# Substitutions in a nanobody designed against phosphopantetheine adenylyltransferase

The starting design is a 117-residue nanobody (VHH) that sits against bacterial phosphopantetheine adenylyltransferase using all three CDR loops and part of its framework. All structures and binding outcomes described here are computed predictions, and none comes from an experiment.

Target sequence: MVSKQKEHVRTIAVYPGSFDPIHNGHIDVVRRSVQLFDEVIVAVTYNPHKDSALFTPDERVEMIHEVVQDLEPRARVDKFSGLTVDYCERIGARVIIRSLRAVTDFDYELQMANMNKQMRPGVETIFLPANPKLFFTASRLIKEVAGYGQRVPDLVPESVMNRLRRKLRIE

Starting nanobody: QLQLVESGGGLVQAGGSMRLSCAASGSISGYLMGWHRQAPGKQRELVAAIINSVTQYDDSVKGRFTISRDNTKNTVYLQMNSLKVEDTAVYYCARLGEAQDDDDKFWGQGTQVTVSS

Residues are numbered sequentially along each chain, without an antibody scheme. Binder L32 in CDR1, with I51 and V54 in CDR2, covers a largely hydrophobic patch formed by target L83, Y108, M112, M115, Q118 and M119. Framework L46 rests on target Q111.

In CDR3, the backbone of residues 96 to 98 hydrogen-bonds to target Y108. Binder A99 lies against target G17, and binder Q100 engages target R98, S99, R101 and E109. Further along, binder D102 meets target R140, and binder D103 forms a salt bridge with target K143. Each round modifies the template, the best design so far, and is compared with it.

## 1. D102F/K105R

With D102F/K105R, the nanobody is predicted to bind worse. In the template's CDR3, D102 lies against target R140 and K105 grazes target D105. Phenylalanine removes a negative charge beside an arginine, which may be costly, but the variant cannot be placed reliably and the two effects cannot be separated. Neither substitution is kept.

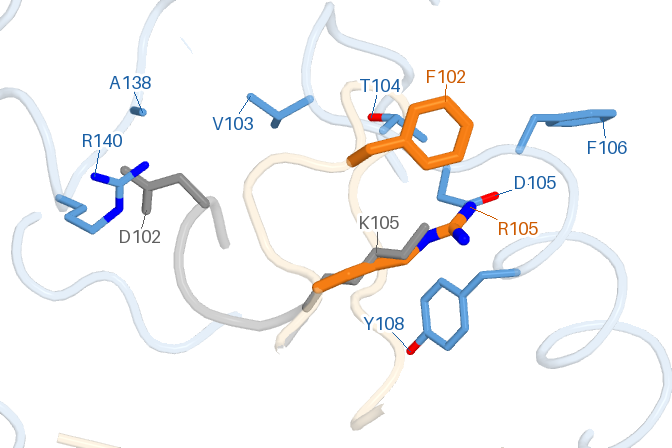
D102F/K105R is overlaid on the template's pose near target D105 and R140, with old side chains gray, new ones orange and target residues blue. These views use one predicted model apiece and draw its polar contacts as dashes; only those that persist from model to model count as bonds in the text.

## 2. K105E

K105E is predicted to destabilize the complex, and the template stands. The substitution reverses a CDR3 charge at the edge of contact with target D105. Repulsion between the two carboxylates is a plausible cause, although there is no dependable pose to confirm it.

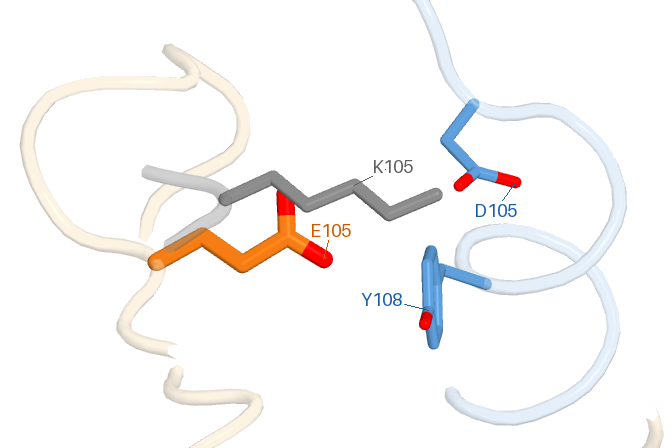
K105E is shown beside target D105 and Y108.

## 3. I51V/K105E

The I51V/K105E variant is less likely to bind, by the model, and is set aside. Binder I51 contacts target L83, M115 and M119, and valine shortens it by one carbon. The variant's placement is uncertain. Since K105E is unfavorable alone, this round says little about the valine.

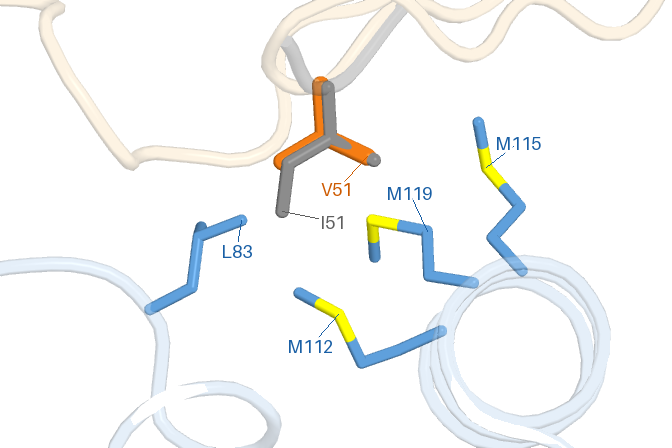
I51V is overlaid on the template's pose among target L83, M112, M115 and M119.

## 4. G30I/N52P

G30I/N52P gives a design predicted to bind worse. Binder G30 in CDR1 and N52 in CDR2 both skim target L83, and no convincing arrangement emerges once they are replaced. Removing glycine and adding proline each restrict the backbone, so altered loop shapes may be responsible. The template is unchanged.

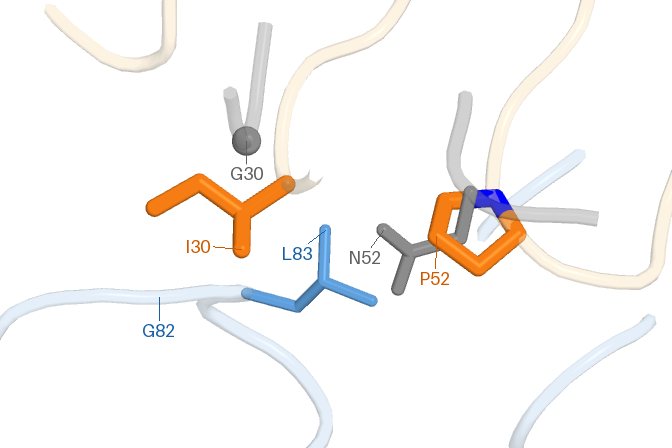
G30I/N52P appears with target G82 and L83.

## 5. V54N

V54N leaves predicted binding about the same. The CDR2 valine rests on target M115, Q118 and M119, whereas the polar asparagine finds no lasting partner. Elsewhere, binder Y31 gains a hydrogen bond to target N47, which may offset the lost packing. The template keeps valine.

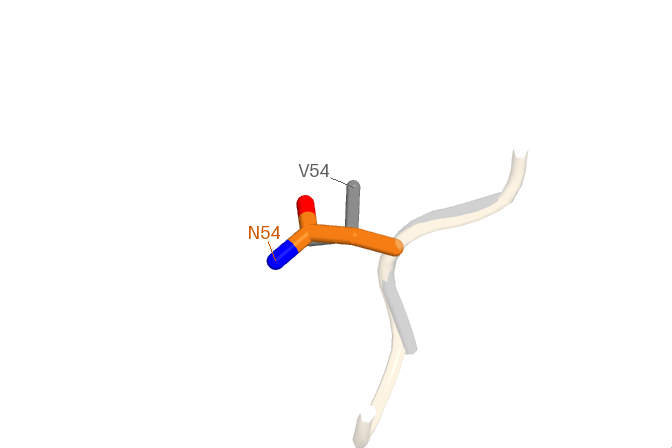
V54N is shown with the old binder overlaid on the new pose and no target residue near enough to draw.

## 6. S27Q

After S27Q, the nanobody is about as likely to bind, by the model. The CDR1 serine only brushes target N47, so it may have little to lose. The variant's pose is too uncertain to assign contacts to the longer glutamine, and the substitution is not adopted.

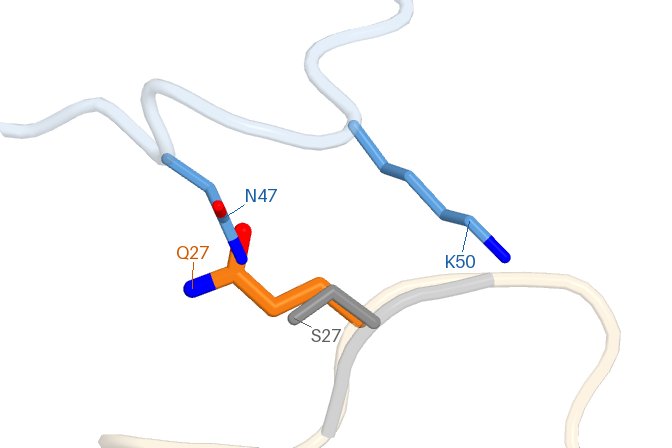
S27Q is overlaid on the template's pose near target N47 and K50.

## 7. S27R/D102K

Together, S27R/D102K are predicted to destabilize the complex, and both are dropped. Binder S27 is marginal to target N47, while binder D102 lies against target R140, where a lysine could be repelled. As in round 1, losing the aspartate accompanies a poorer result, but a second substitution and an unresolved pose again leave the cause open.

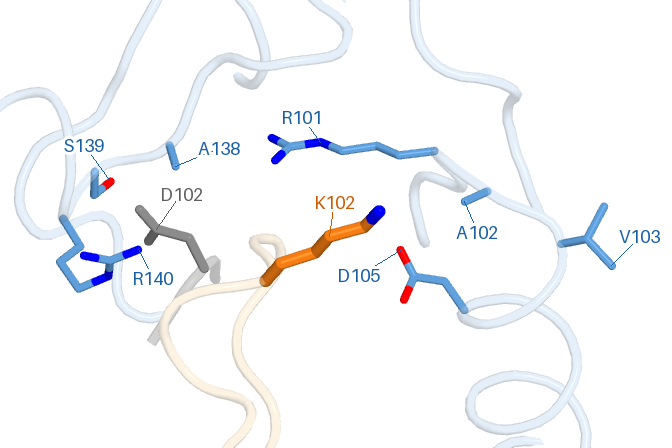
D102K is shown near target R101, D105, S139 and R140.

## 8. Q100I

The Q100I variant is predicted to bind worse. In the template, this CDR3 glutamine fits against target R98, S99 and E109, and its side chain hydrogen-bonds to E109 and the backbone of S99. An isoleucine side chain can make neither bond, which probably explains why no reliable binding mode is found. Glutamine stays.

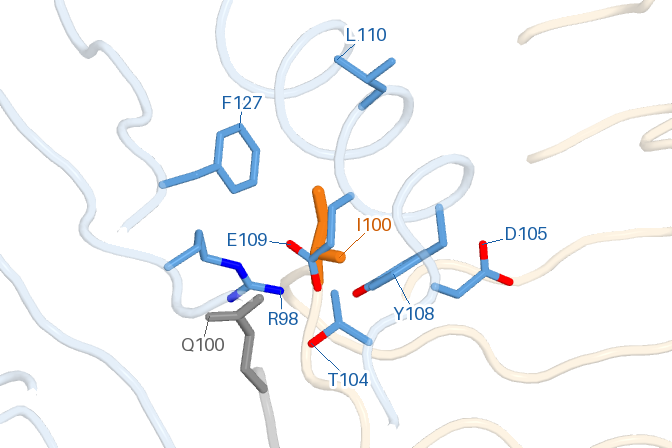
Q100I is overlaid on the template's pose near target R98, Y108 and E109.

## 9. I51V/A99G

With I51V/A99G, the nanobody is predicted to bind far better. Binder V51 retains target L83 and M119 but gives up M115. In CDR3, A99 presses against target G17, whereas G99 only skirts target G17, S18, T45 and R98. Target Y108 gains packing from binder L46 and loses its hydrogen bond to the backbone of binder G97.

These contacts do not readily explain so large a gain. Glycine may let CDR3 adopt a more favorable shape, but this round isolates neither substitution. Both enter the template.

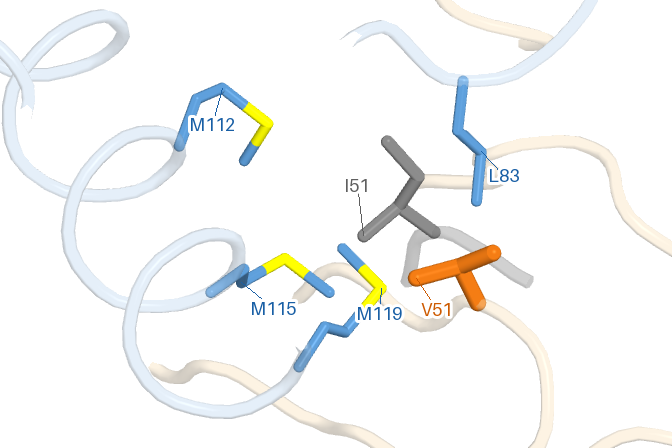
I51V is shown among target L83, M112, M115 and M119.

## 10. T55D/L96V

T55D/L96V makes the design less likely to bind, by the model. Position 55 in CDR2 remains on the fringe of target M115 and Q118, and position 96 in CDR3 still contacts target Y108. Binder L32 and H36 also gain packing on that tyrosine and binder D101 bonds to target S139, while binder E98 leaves target L83.

The contacts offer no clear cause. A new charge near the hydrophobic patch or a shorter, branched side chain against the ring could each carry a cost. Neither is retained.

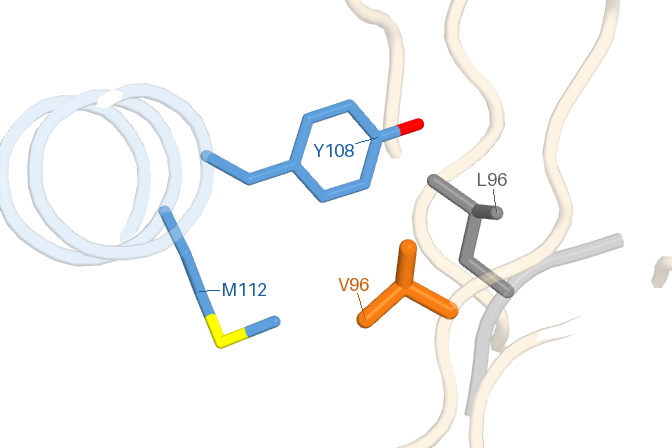
L96V appears beside target Y108 and M112.

## 11. D58R/G99D

D58R/G99D is predicted to stabilize the complex. In CDR2, D58 lightly touches target Q111, and R58 also approaches target D107, whose charge suits arginine. In CDR3, D99 replaces the glycine's glancing contacts with packing on target S18 and hydrogen bonds to its side chain and backbone.

Binder G97 regains its bond to target Y108, and binder D101 engages target S139. In exchange, binder E98 loses packing on target L83, binder Q100 a hydrogen bond to target S99, and binder D103 its salt bridge to target K143. Either substitution could account for the gain, and both are carried forward.

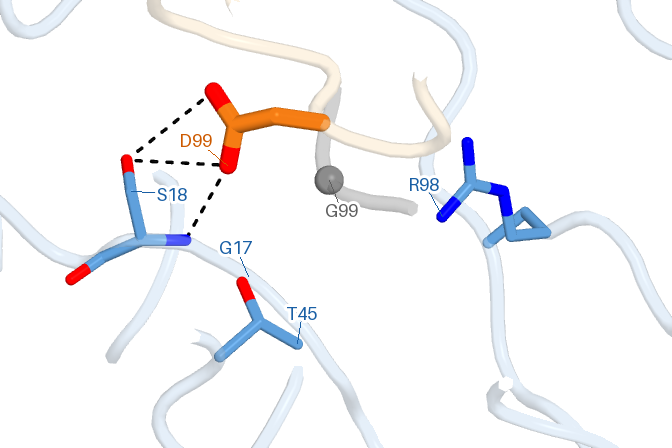
G99D is shown with target G17, S18, T45 and R98.

## 12. E98V/F106Y

The nanobody carrying E98V/F106Y is predicted to bind worse. Binder E98 hydrogen-bonds to the side chain and backbone of target T84. Valine gives up these bonds for packing on target P16, while keeping its backbone bond to target R98. At the end of CDR3, F106 grazes target K50, and tyrosine adds only a slight touch on target N47.

Binder D101 gains contact with target A138, and binder D102 loses a bond to target S18. The missing bonds to the threonine are a plausible cause, though not an isolated one. The template stands.

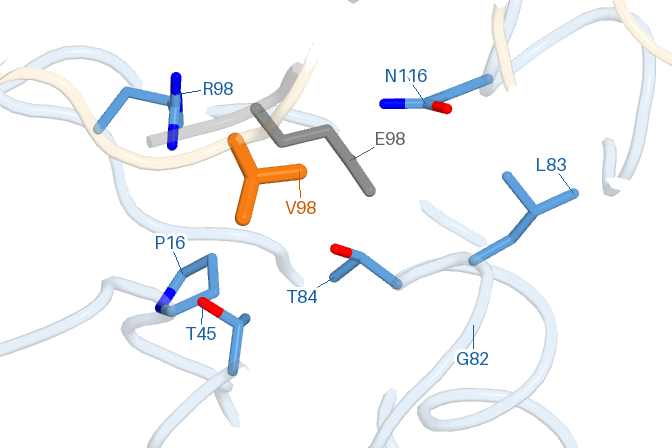
E98V is shown near target P16, L83, T84 and R98.

## 13. R95E

R95E makes the nanobody more likely to bind, by the model. At the base of CDR3, arginine scarcely reaches target N47, whereas glutamate hydrogen-bonds to target N47 and H49 and lies against the histidine. Binder L2, Y31 and F106 also close around that ring. A carboxylate probably suits this target loop, which offers hydrogen-bond donors and the positive charge of K50. The variant becomes the template.

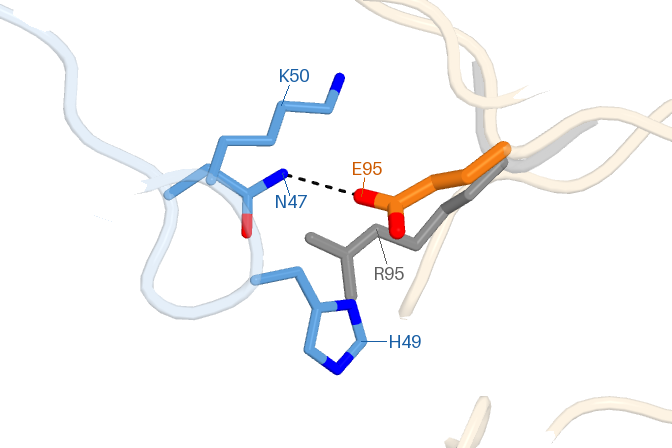
R95E appears with target N47, H49 and K50.

## 14. Y57H

Y57H has no appreciable effect on predicted binding. Tyrosine and histidine at this CDR2 position both make only marginal contact with target Q111, suggesting that the ring contributes little to the interface. Tyrosine is retained.

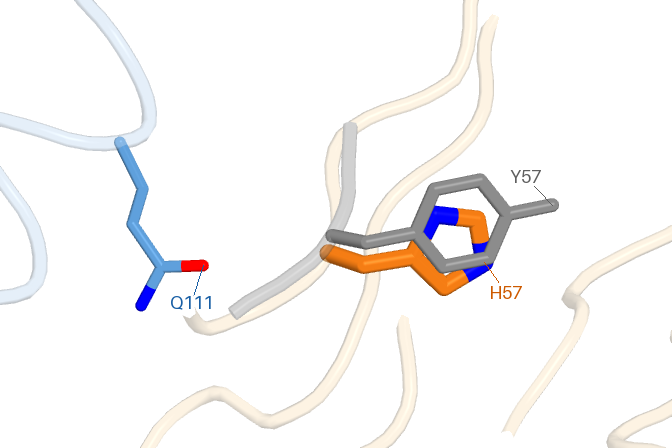
Y57H is shown beside target Q111.

## 15. V51I/Y57R

V51I/Y57R is predicted neither to stabilize nor to destabilize the complex. The restored isoleucine adds target M115 to its contacts with L83 and M119, while binder R57 stays peripheral to target Q111. Binder H36 gains packing on target Y108, but binder L32 loses target M112, and binder F106 loses target H49 and K50. The patch appears to accept either aliphatic residue at position 51, and the template is unchanged.

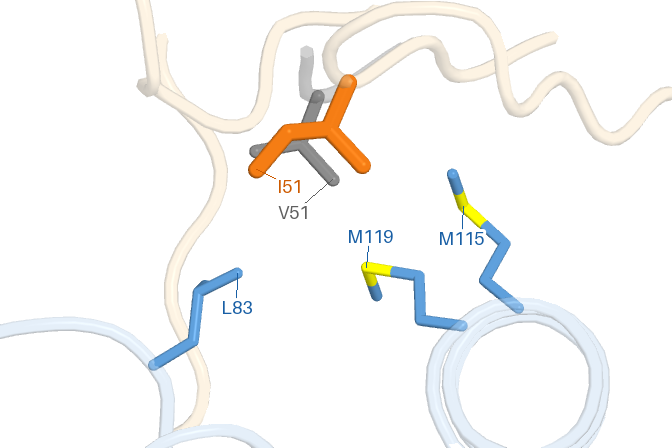
V51I is shown among target L83, M115 and M119.

## 16. I50L

With I50L, the design is predicted to bind about as well. Both isomers at this CDR2 position just reach target M115. A backbone hydrogen bond appears between binder L2 and target H49, and binder D101 meets target A138, but these additions bring no evident benefit. Isoleucine stays.

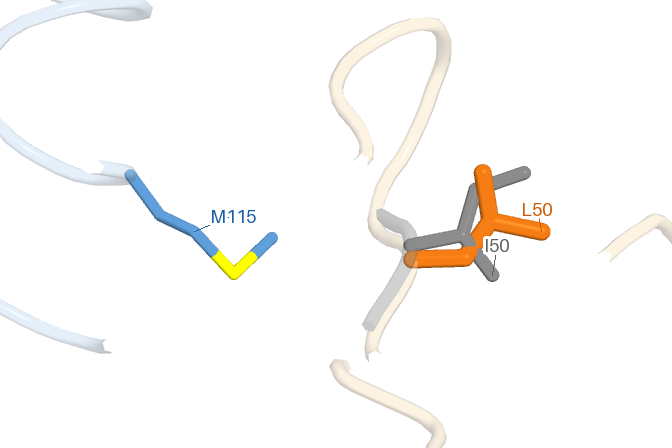
I50L appears next to target M115.

## 17. D99G

D99G leaves the nanobody about equally likely to bind, by the model. The aspartate's contacts with target S18 give way to a bond from the glycine backbone to target R98. Binder E98 gains packing on target T45 and L83, and binder R58 replaces L46 in making a backbone bond to target Q111. Binder L32 loses target M112, and binder Q56 loses its bond to target Q118.

The bonds to the serine thus seem dispensable. This hints that D58R matters in round 11, although the template has since acquired E95. Aspartate is kept.

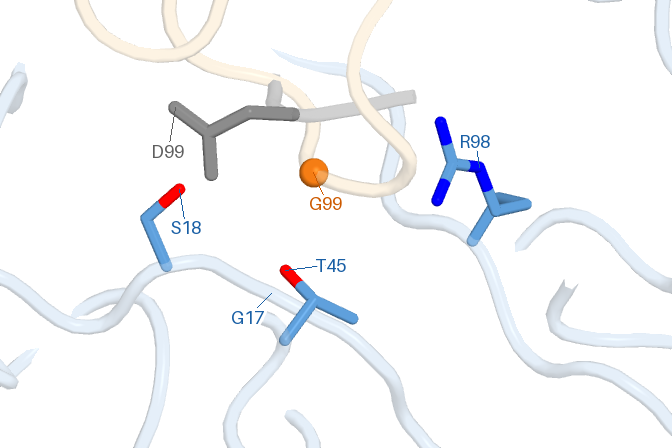
D99G is shown with target G17, S18, T45 and R98.

## 18. Y31F/Q100E

Predicted binding is essentially unchanged by Y31F/Q100E. In CDR1, phenylalanine keeps the tyrosine's contact with target H49 and adds target P48. Binder E100 loses the glutamine's contacts with target E109, but hydrogen-bonds to target Y15 and S99 and forms a salt bridge with target R101.

Binder L2 gains a backbone bond to target H49, and binder D101 adds contacts with target A138 and S139. Binder D102 escapes the like charge of target D20 but loses its bonds to target R140 and K143. One polar network seems to replace another of similar value, and neither substitution is adopted.

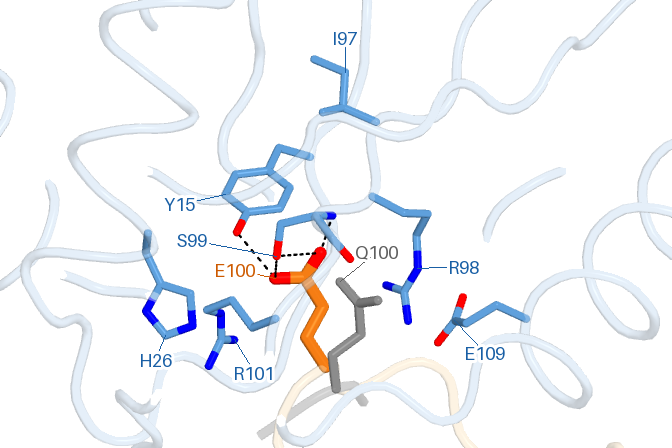
Q100E is shown near target Y15, R98, S99, R101 and E109.

## The best design and what the target favors

The best design is the template from round 13. It differs from the start by I51V/D58R/R95E/A99D and is predicted to bind far better, with a confidently modelled interface.

Final nanobody: QLQLVESGGGLVQAGGSMRLSCAASGSISGYLMGWHRQAPGKQRELVAAIVNSVTQYRDSVKGRFTISRDNTKNTVYLQMNSLKVEDTAVYYCAELGEDQDDDDKFWGQGTQVTVSS

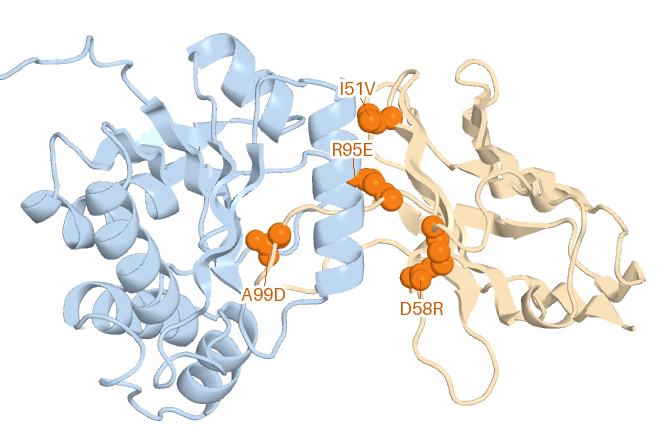
The whole final complex is shown with the target pale blue, the binder pale orange and the side chains that differ from the start as orange spheres.

The predictions favor a binder that combines hydrophobic packing with a polar, acidic CDR3. Aliphatic side chains at binder positions 32, 46, 51, 54 and 96 cover target L83, Y108 and the methionines at 112, 115 and 119, although position 54 tolerates asparagine in the starting design. Nearby, binder R58 forms a salt bridge with target D107 in the final complex.

The clearest single gain is glutamate at binder position 95, facing target N47 and H49, with aromatic residues at binder positions 31 and 106 around the histidine. Position 100 appears to need a hydrogen-bonding side chain, either glutamine or glutamate, while position 99 accepts glycine or aspartate. Binder E98 bonds to target T84, and binder D101 and D102 pair with target R101 and K143, respectively.

The predictions argue against isoleucine at binder position 100 and glutamate at binder position 105. With less certainty, because these substitutions come in pairs, they also disfavor removing the acids at 98 or 102, restricting the loops with G30I/N52P, and introducing T55D/L96V. The peripheral binder positions 50 and 57 tolerate the substitutions tried but offer no predicted gain.